An arginine stands out on this surface: a positive charge on a helix whose other exposed side chains are mostly greasy. Any binder lying along that helix has to satisfy the charge while still covering the leucines, isoleucines and valines around it. The target is UbiE, a methyltransferase that works in ubiquinone and menaquinone biosynthesis, and the binder is a 65-residue miniprotein that docks through two helices. Everything here, structures and outcomes alike, is computed by a prediction model rather than measured, and may not reflect real binding.

The target sequence: MPTTREETHFGYENIPLEEKQGRVDDVFHSVARRYDLMNDLMSGGLHRPWKDALVTAVNPPKSDRAFRLLDLAGGTGDVAFRVVDAGGDGTRVTVCDINAEMLAVGRERAEKRGYDHAVTFEQGNAEELPYADKTFDCVTIAFGIRNVPRIERALAEVYRVLKTGGRFLCLEFSAVDVPGLDKIYELYSFNVIPRVGQAVTGDREAYQYLVESIRKFPKPRRFAAMIEAAGFRRVSFTQMTGGVVALHSGWKL

The starting binder: MSKEKVEEIAEELFEIFSKLIKTLNEIIDNGDPESAERAIKLMAYVGELMMGTIDILYKIYKKSN

Backbone model:
């Protein structure tokens, strides 16, 4: 009996039963599927509209003009694929992530979905990016910056690798600041996420860590000040879903 | 709708969600394994409703006086 005999209906397509011999690739896909479920759970299914807002802010050119974007902590390529779909034939995205297993899944998805001509996947550390100065037109990071040990170091590297006129965009979990809504979000975070997360992944402590890391991340005004301190100008942010997430923007002028 | 009205509605919905979560937790903790598994799936759907509720009410809140 193969290990893929059951399906989940929590925001995912039905998967036909496939009999395949056990392989290392099967292990990597299982880890990536749990990561996708974790993202859906942490966002309550809302990460897709939030990522759409991110891509709208990227605003890749529709023409065949060259446009190079670096997606930090881009995981399996979801943001990258959305940027390519929104842009013209000159759009190229590099996905940079420290997790080799996520990158392997991303490469497979890119090939199967027809993105391998425009999207590349590279292992790298946000605190010391393996790219030259002034390489990219845009840098994005979605749901990753809170896990970077030295955020100021990563911001300095983002500034360094951006071209003059380039833009940094960061989508990250934040704090709900509307009375009543904050209570609903707290109930979700401390009652729903740990229970469902443990049942799906078996790792309740990992989900508790994620909730705590969100609480430790700088509030939107402080993070905006950190972006300014790295050299960015016209720094702004937009809160979405009551402050569950914030989208920060800064320009290298 | 006023910001205070949105806050009142949010408090009412918080109480409803709290009761749902409490009931599902009782089934998870004290029910048979099959019922507990189904209750966890329902909890995930309730979570989606909670997040959707925050999203909708926030959009209204931003437009309120």
């Amino acid at each position: 009996m193969p290990t893929t005999r059951e399906e989940t209906h929590f925001g995912y397509e039905n998967i036909p039963l496939e009999e395949k011999q056990g392989r290392v690739d099967d292990v990597f896909h299982s880890v990536a599927r749990r990561y996708d479920l974790m993202n859906d759970l942490m966002s309550g299914g809302l990460h897709r509209p939030w990522k759409d807002a991110l891509v709208t802010a990227v605003n890749p050119p529709k023409s065949d003009r060259a446009f190079r974007l670096l997606d930090l902590a881009g995981g399996t390529g979801d943001v990258a694929f959305r940027v390519v779909d929104a842009g013209g034939d000159g759009t190229r995205v590099t996905v940079c992530d420290i997790n080799a297993e996520m990158l392997a899944v991303g490469r497979e998805r890119a090939e199967k979905r027809g993105y391998d001509h425009a999207v590349t996947f590279e292992q790298g550390n946000a605190e010391e990016l393996p790219y030259a100065d002034k390489t990219f037109d845009c840098v994005t990071i979605a749901f990753g910056i809170r896990n970077v040990p030295r955020i100021e170091r990563a911001l300095a590297e983002v500034y360094r690798v951006l071209k003059t006129g380039g833009r940094f965009l960061c989508l990250e979990f934040s704090a709900v600041d509307v009375p009543g809504l904050d209570k609903i979000y707290e109930l979700y975070s401390f009652n729903v996420i740990p229970r469902v997360g443990q049942a799906v992944t078996g790792d309740r402590e990992a989900y508790q860590y994620l909730v705590e890391s969100i609480r430790k991340f700088p509030k939107p005004r402080r993070f905006a000040a950190m972006i300014e301190a790295a050299g960015f100008r016209r720094v702004s942010f937009t809160q979405m879903t009551g402050g569950v997430v914030a989208l920060h923007s800064g320009w290298k002028l | 709708m006023s910001k205070e009205k949105v806050e009142e509605i949010a408090e009412e919905l918080f109480e409803i969600f709290s009761k749902l979560i409490k009931t599902l937790n009782e089934i998870i903790d004290n029910g048979d394994p099959e019922s507990a598994e189904r209750a966890i799936k329902l909890m995930a759907y309730v979570g989606e409703l909670m997040m959707g509720t925050i999203d909708i009410l926030y959009k209204i809140y931003k437009k309120s006086n």

The arginine is R195 of the target. On the binder's first helix, N25 hydrogen-bonds to it and D29 forms a salt bridge with it. Nearby, F14, F17 and I21 cover target residues I184, L187 and N191, while E11 pairs with K183. On the second helix, M43 and A44 meet V196, M51 fills a pocket lined by L46, Y185 and Y188, and I54, D55 and Y58 reach L181 and the T241 loop. This design is the first template; each variant below is compared with the template of the moment.

The first variant carries D29F, K41Y and I54A. The predicted effect of this trio on binding is strongly detrimental. In the template, D29 pairs with R195, I54 sits against L181, I184, Y185 and T241, and K41 has no steady contact. The model no longer places the variant with confidence, so its contacts can't be read. A plausible reason is the loss of both a charge partner and greasy bulk, though the trio can't be separated. The template stays.

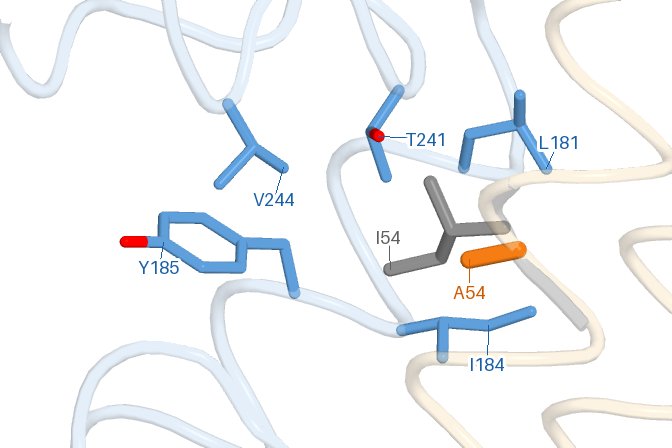
I54->A, with the variant laid onto the earlier pose, near target residues L181, I184, Y185, T241 and V244; the old side chain is gray, the new one orange and the target blue. Only one of the repeated predictions is pictured each time, with dashes for its possible hydrogen bonds; the text goes by what most predictions agree on, which may be fewer bonds.

Next come Y45F, D55S and Y58K. This binder is likely far looser than the template, by prediction. Y45 touches nothing steadily before or after. D55 gives up its hydrogen bond to T241, and S55 finds no replacement. Y58 covers V178, Q239, M240, T241 and G242; K58 keeps only V178 and G242, and adds a salt bridge with D177. The new charge pair probably doesn't repay the lost aromatic surface and hydrogen bond. The template is unchanged.

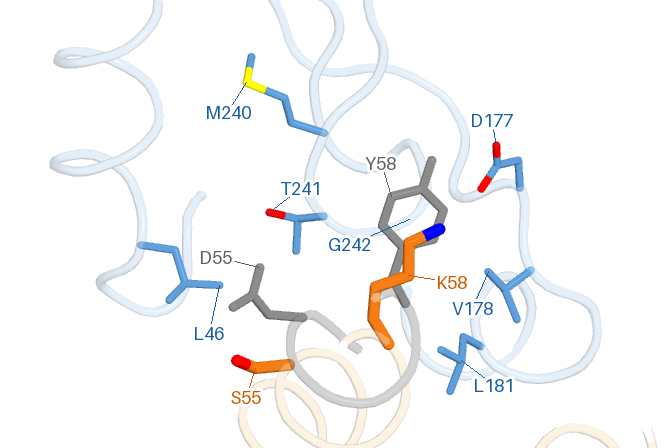
Y58->K and D55->S beside target residues L46, D177, V178, L181, M240, T241 and G242.

The third variant combines S18F, A44N and E48G. Its predicted affinity for the target is maintained. F18 rests on L187, which S18 only grazes. N44 still meets V196, as A44 does, and G48 loses a marginal contact with G44. The gain at L187 may be offset by small losses elsewhere, including M43's contact with V196. With no improvement, the template carries on.

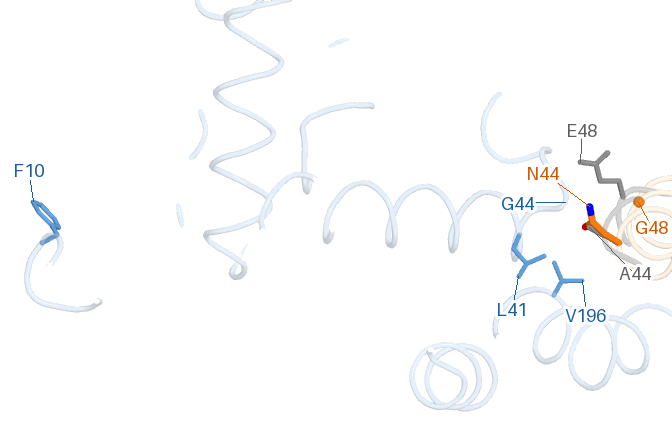
A44->N and E48->G near target residues F10, L41, G44 and V196.

Now F14M, N25V and M43R are made together. With them, the binder is predicted to hold the target much less firmly. In the template, F14 covers K183, I184 and L187, N25 hydrogen-bonds to R195, and M43 lies against V192, R195 and V196. The variant has no reliable predicted pose. M43R brings a positive charge towards R195 just as N25V removes a polar partner, so repulsion is a reasonable suspicion, but F14M may also contribute. The template stays.

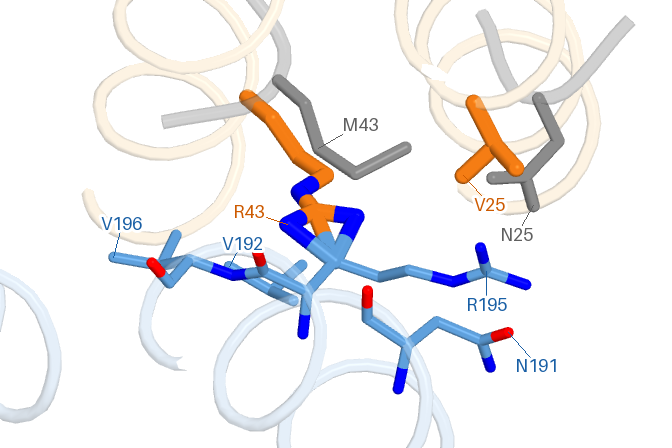
M43->R and N25->V around target residues N191, V192, R195 and V196.

The fifth variant has E7N, E11Q and I54M. The effect on binding is predicted to be neutral. N7 only grazes P179, where E7 sits firmly. Q11 swaps the salt bridge with K183 for a hydrogen bond. M54 keeps L181, I184 and Y185, drops T241 and picks up V176. Methionine is also long and greasy, which probably lets it stand in for isoleucine here. The template is kept.

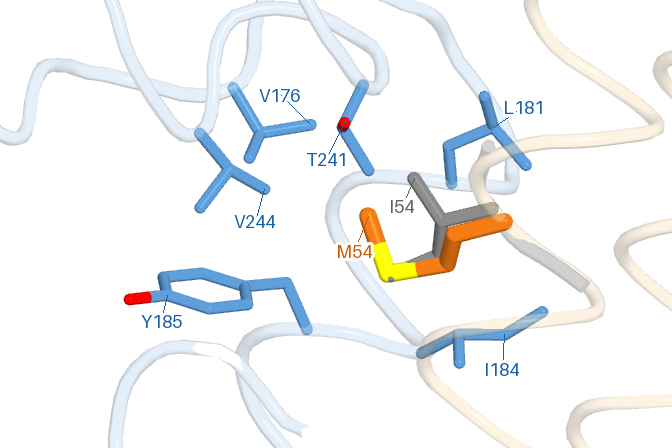
I54->M among target residues V176, L181, I184, Y185, T241 and V244.

I21Q, M43R and D55A follow. The binder is likely far looser than the template, according to the model. I21 normally covers L187 and N191, M43 covers V192, R195 and V196, and D55 hydrogen-bonds to T241. Here the whole binder settles in a different pose: Q21 and R43 both sit against M42, R43 hydrogen-bonds to that residue's backbone, and A55 touches nothing steadily. Polar groups in place of two greasy ones probably weaken the original docking. The template remains.

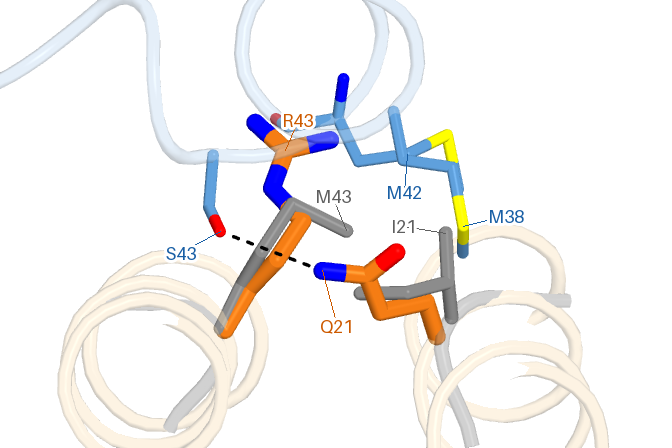
M43->R and I21->Q, with the old binder laid onto the new pose, near target residues M38, M42 and S43.

The seventh variant carries I21K, M51V and Y61H. Its predicted affinity for the target decreases sharply. K21 still reaches L187 and N191, and H61 still touches V178. The clearest change is at position 51, where M51 spans S43, G44, L46, Y185, Y188 and V244, while V51 keeps only G44, L46 and Y188. The shorter side chain likely leaves the pocket underfilled, though a charge at position 21 may also hurt. The template doesn't change.

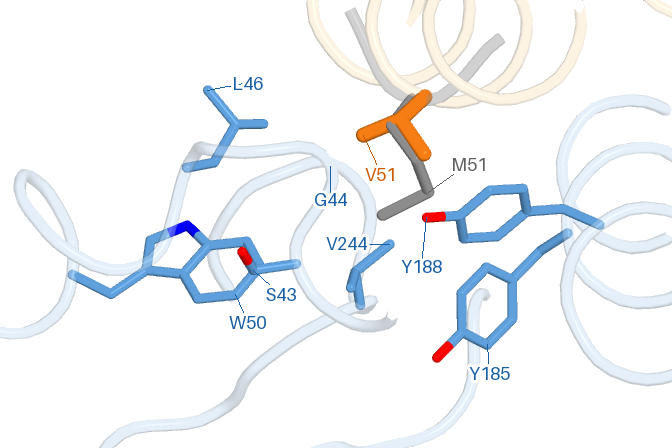
M51->V in the pocket formed by target residues S43, G44, L46, W50, Y185, Y188 and V244.

E11R, I21V and K41R are tried together. With them, the binder is predicted to hold the target about as firmly as the template does. R11 loses the salt bridge with K183 and only grazes G180. V21 keeps L187 but drops N191, and position 41 is without steady contact either way. Valine is smaller than isoleucine but still greasy, which may explain why L187 stays covered. That the lost salt bridge costs so little isn't explained by the contacts. The template stays.

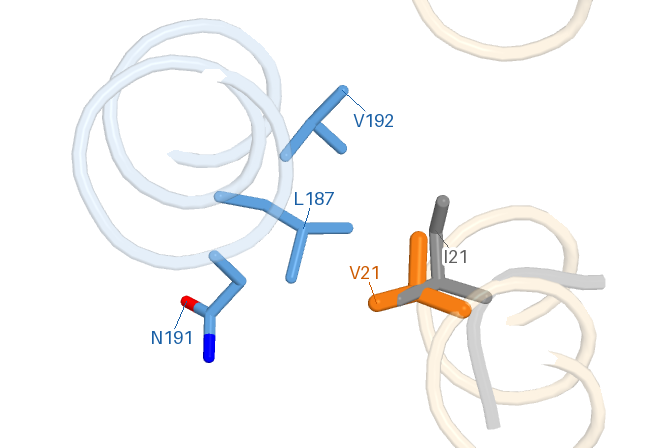
I21->V facing target residues L187, N191 and V192.

Another trio is N25R, I40L and K41R. Its effect on binding is predicted to be neutral. R25 gives up the hydrogen bond to R195 for one to N191, and places like charge close to R195. L40 keeps V196 and A199 and adds R195, while R41 makes no steady contact. The new contacts may compensate for the repulsion. The template is retained.

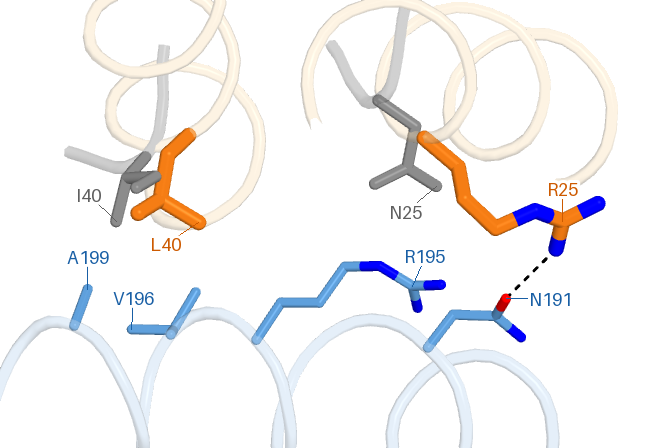
I40->L and N25->R beside target residues N191, R195, V196 and A199.

The tenth variant has E7M, A44P and E48Q. It is likely on par with the template, by prediction. M7 still covers P179, P44 still meets V196, and Q48 only grazes G44, as E48 does. I40 loses its contacts with V196 and A199. Since all three substituted positions keep their contacts, a similar result is unsurprising. No substitution is carried forward.

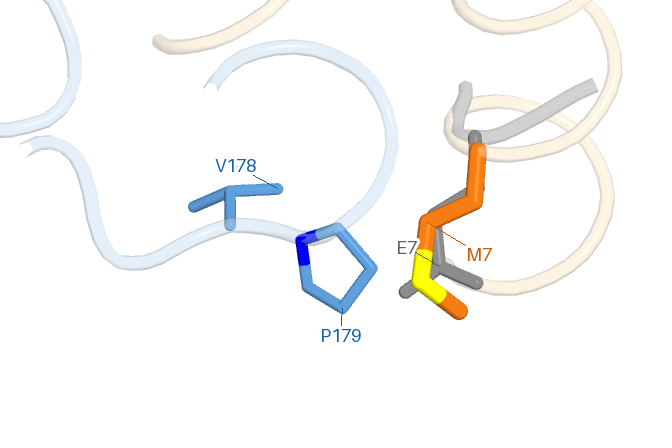
E7->M against target residues V178 and P179.

F14D, I28E and I54A come next. The predicted affinity falls steeply. D14 keeps K183 and hydrogen-bonds to the backbone of I184, but loses the broad greasy contact F14 makes with I184 and L187. E28 gains salt bridges with R195 and R204, yet D29's own bridge to R195 disappears. A54 only grazes L181 and I184. New charge pairs probably can't make up for so much lost hydrophobic cover. The template stands.

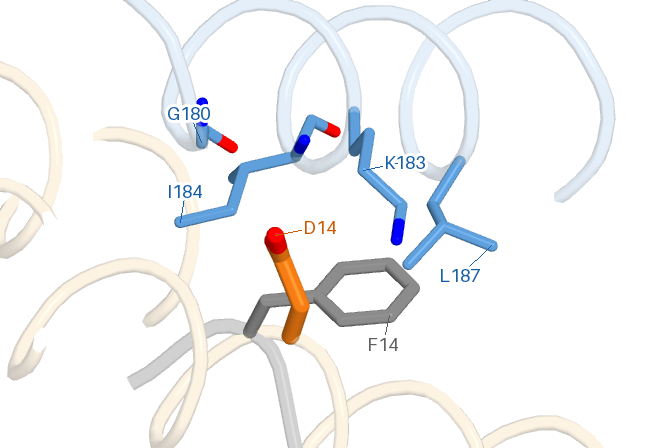
F14->D near target residues G180, K183, I184 and L187.

The twelfth variant combines I21V, E48A and M51E. With these, the binder is predicted to hold the target less firmly. V21 keeps L187 and loses N191, and A48 loses a marginal contact. E51 hydrogen-bonds to Y188 and to the backbone of G44, but gives up the contacts M51 has with L46, Y185 and V244. Placing a charge in a largely greasy pocket is likely costly. The template is unchanged.

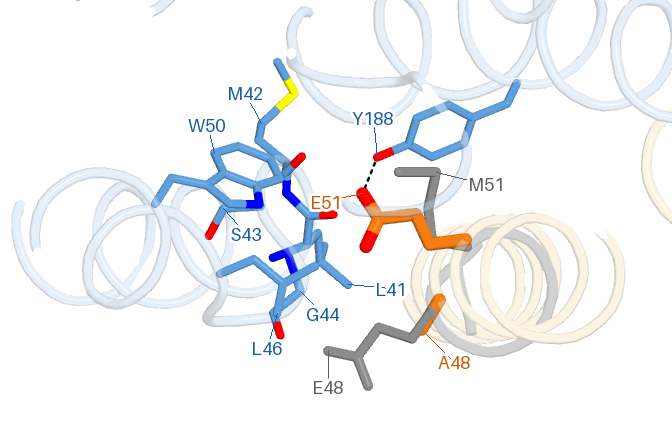
M51->E and E48->A among target residues L41, M42, S43, G44, L46, W50 and Y188.

A10T, K41L and L57Y form the next set. The predicted effect on binding is detrimental. T10 still touches G180 and L181, Y57 still touches L181, and L41 has no steady contact. Elsewhere, E11 loses its salt bridge with K183. The bulkier side chains at 10 and 57 may crowd this edge, but the contacts alone don't settle it. The template stays.

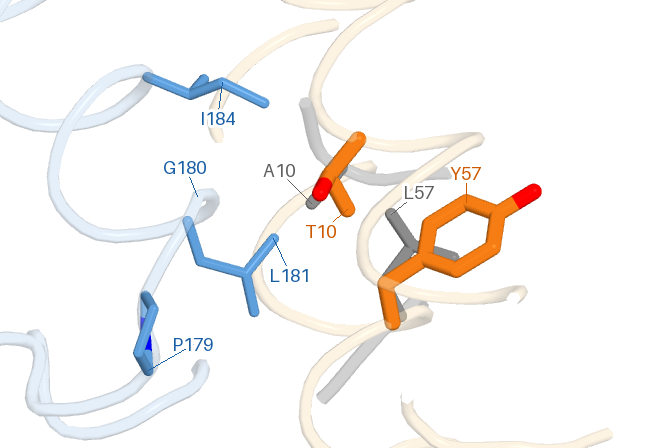
A10->T and L57->Y around target residues P179, G180, L181 and I184.

A10Q, M50V and Y58D are made together. The binder is likely far looser than the template, on the model's reading. Q10 keeps G180 and L181. V50 keeps I184 and Y188 but loses L187. D58 hydrogen-bonds to the backbone of G242 and still touches T241, yet abandons V178, Q239 and M240. A small charged group probably can't replace an aromatic ring here, though the other two substitutions may add to the loss. The template is kept.

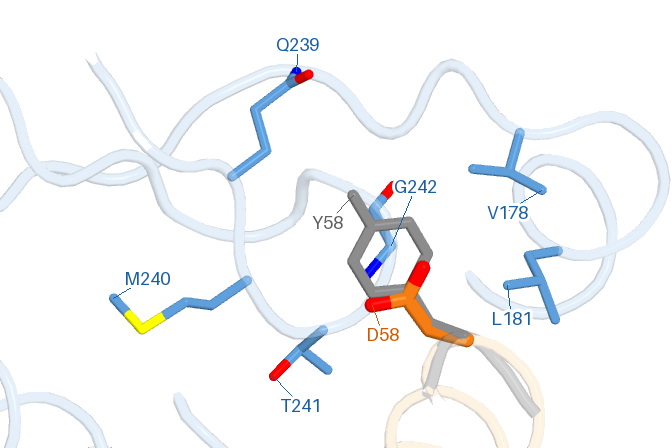
Y58->D beside target residues V178, L181, Q239, M240, T241 and G242.

The fifteenth variant swaps greasy residues for greasy residues: F17L, I28L and I40V. Its predicted affinity is maintained. L17 still covers I184, L28 still covers R195, and V40 keeps A199 while losing V196. Similar hydrophobic character probably preserves most of the fit. The template carries on.

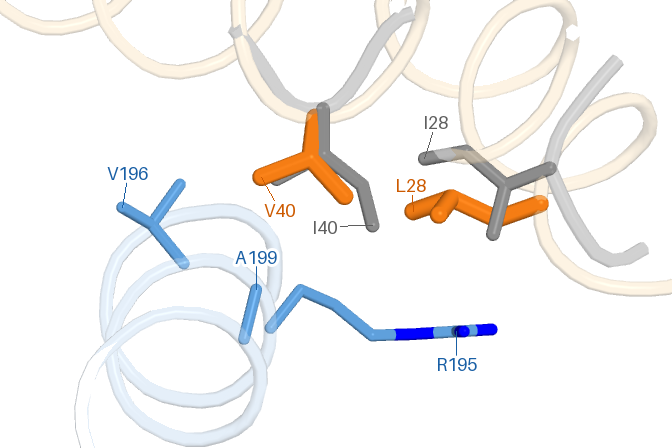
I40->V and I28->L near target residues R195, V196 and A199.

N25E, A44M and E48K follow. With them, the binder is predicted to hold the target more firmly. E25 forms a salt bridge with R195 and hydrogen-bonds to N191, where N25 has only a hydrogen bond to R195. M44 still meets V196, and K48 only grazes G44. Opposite charges at 25 and 195 offer a likely reason, although the other two substitutions may share the credit. All three are carried forward into a new template.

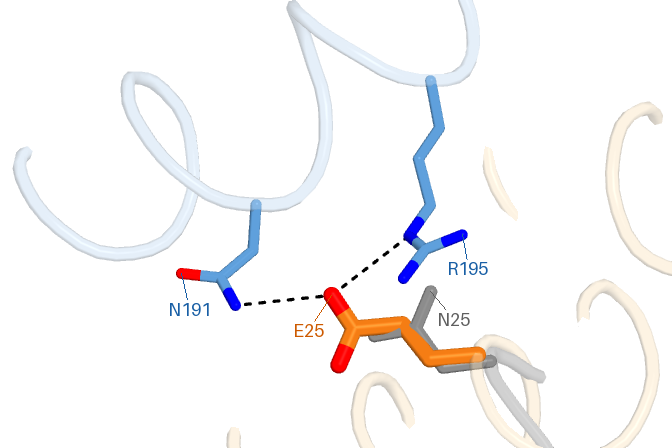
N25->E reaching target residues N191 and R195.

On that template, E12N, Y58W and K62L are added. The predicted effect on binding is favorable. N12 and L62, like the residues they replace, have no steady contact with the target. W58 covers the same V178, T241 and G242 as Y58 does in this template. Tryptophan's larger aromatic surface may fill this spot better, but the contact list doesn't show a difference. All three substitutions join the template.

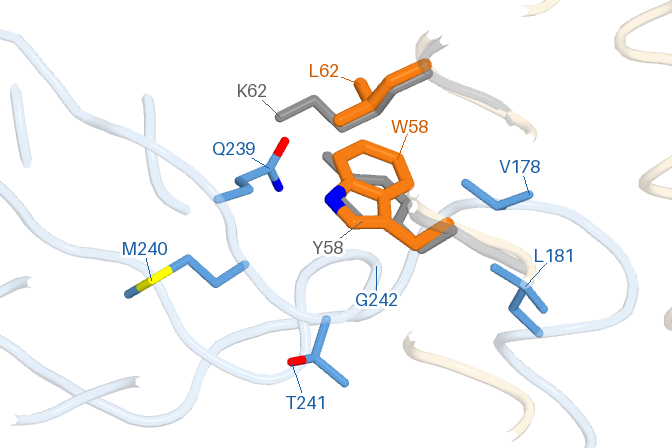
Y58->W and K62->L by target residues V178, L181, Q239, M240, T241 and G242.

The last variant carries F14Y, S18K and K59V. It is likely on par with the template, by prediction. Y14 keeps K183, I184 and L187, K18 only grazes L187 as S18 does, and position 59 stays without steady contact. Tyrosine retains the aromatic ring, which probably explains why the contacts survive. The template stays as it was.

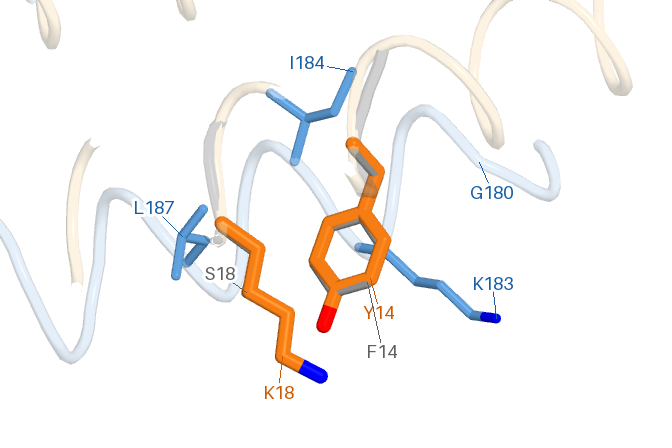
F14->Y and S18->K near target residues G180, K183, I184 and L187.

The best design is therefore the starting binder with N25E, A44M, E48K, E12N, Y58W and K62L, and it is predicted to bind better than the start. In its final model, K48 also forms a salt bridge with the target's D40.

The final binder: MSKEKVEEIAENLFEIFSKLIKTLEEIIDNGDPESAERAIKLMMYVGKLMMGTIDILWKIYLKSN

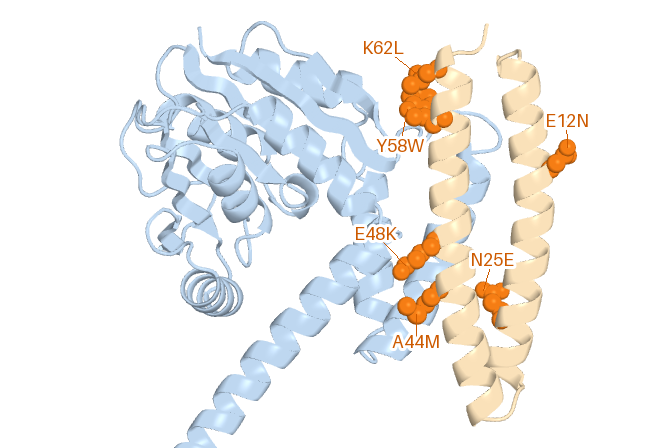
The whole final complex, with the target in pale blue, the binder in pale orange and the side chains that differ from the start as orange spheres.

What do the predictions favor against this target? Around R195, they favor negative charge: E25 arrives in a better trio, and D29 supplies a second salt bridge. Arginine at 43 appears only in much weaker variants, though arginine at 25 is tolerated, so positive charge nearby isn't always ruinous.

Along I184, L187 and Y188, the binder wants greasy cover. Position 14 seems to need an aromatic ring, since phenylalanine and tyrosine do equally well while methionine and aspartate appear in much weaker sets. Position 21 accepts valine in one variant on par with its template, whereas glutamine and lysine there come with large losses. Position 51 favors a long, uncharged side chain such as methionine, and position 54 takes isoleucine or methionine but not, it seems, alanine.

By the T241 loop, position 58 calls for a broad aromatic residue, with tryptophan in a better set and lysine or aspartate in far weaker ones. D55 looks worth keeping for its hydrogen bond to T241, as both replacements fall in much weaker variants. Positions 7, 11, 40 and 44 are more forgiving. Because substitutions were always made in threes, these are leanings, not isolated effects. The safest reading is to keep the greasy core, match the arginine's charge, and avoid putting charge where the target offers only hydrophobic surface.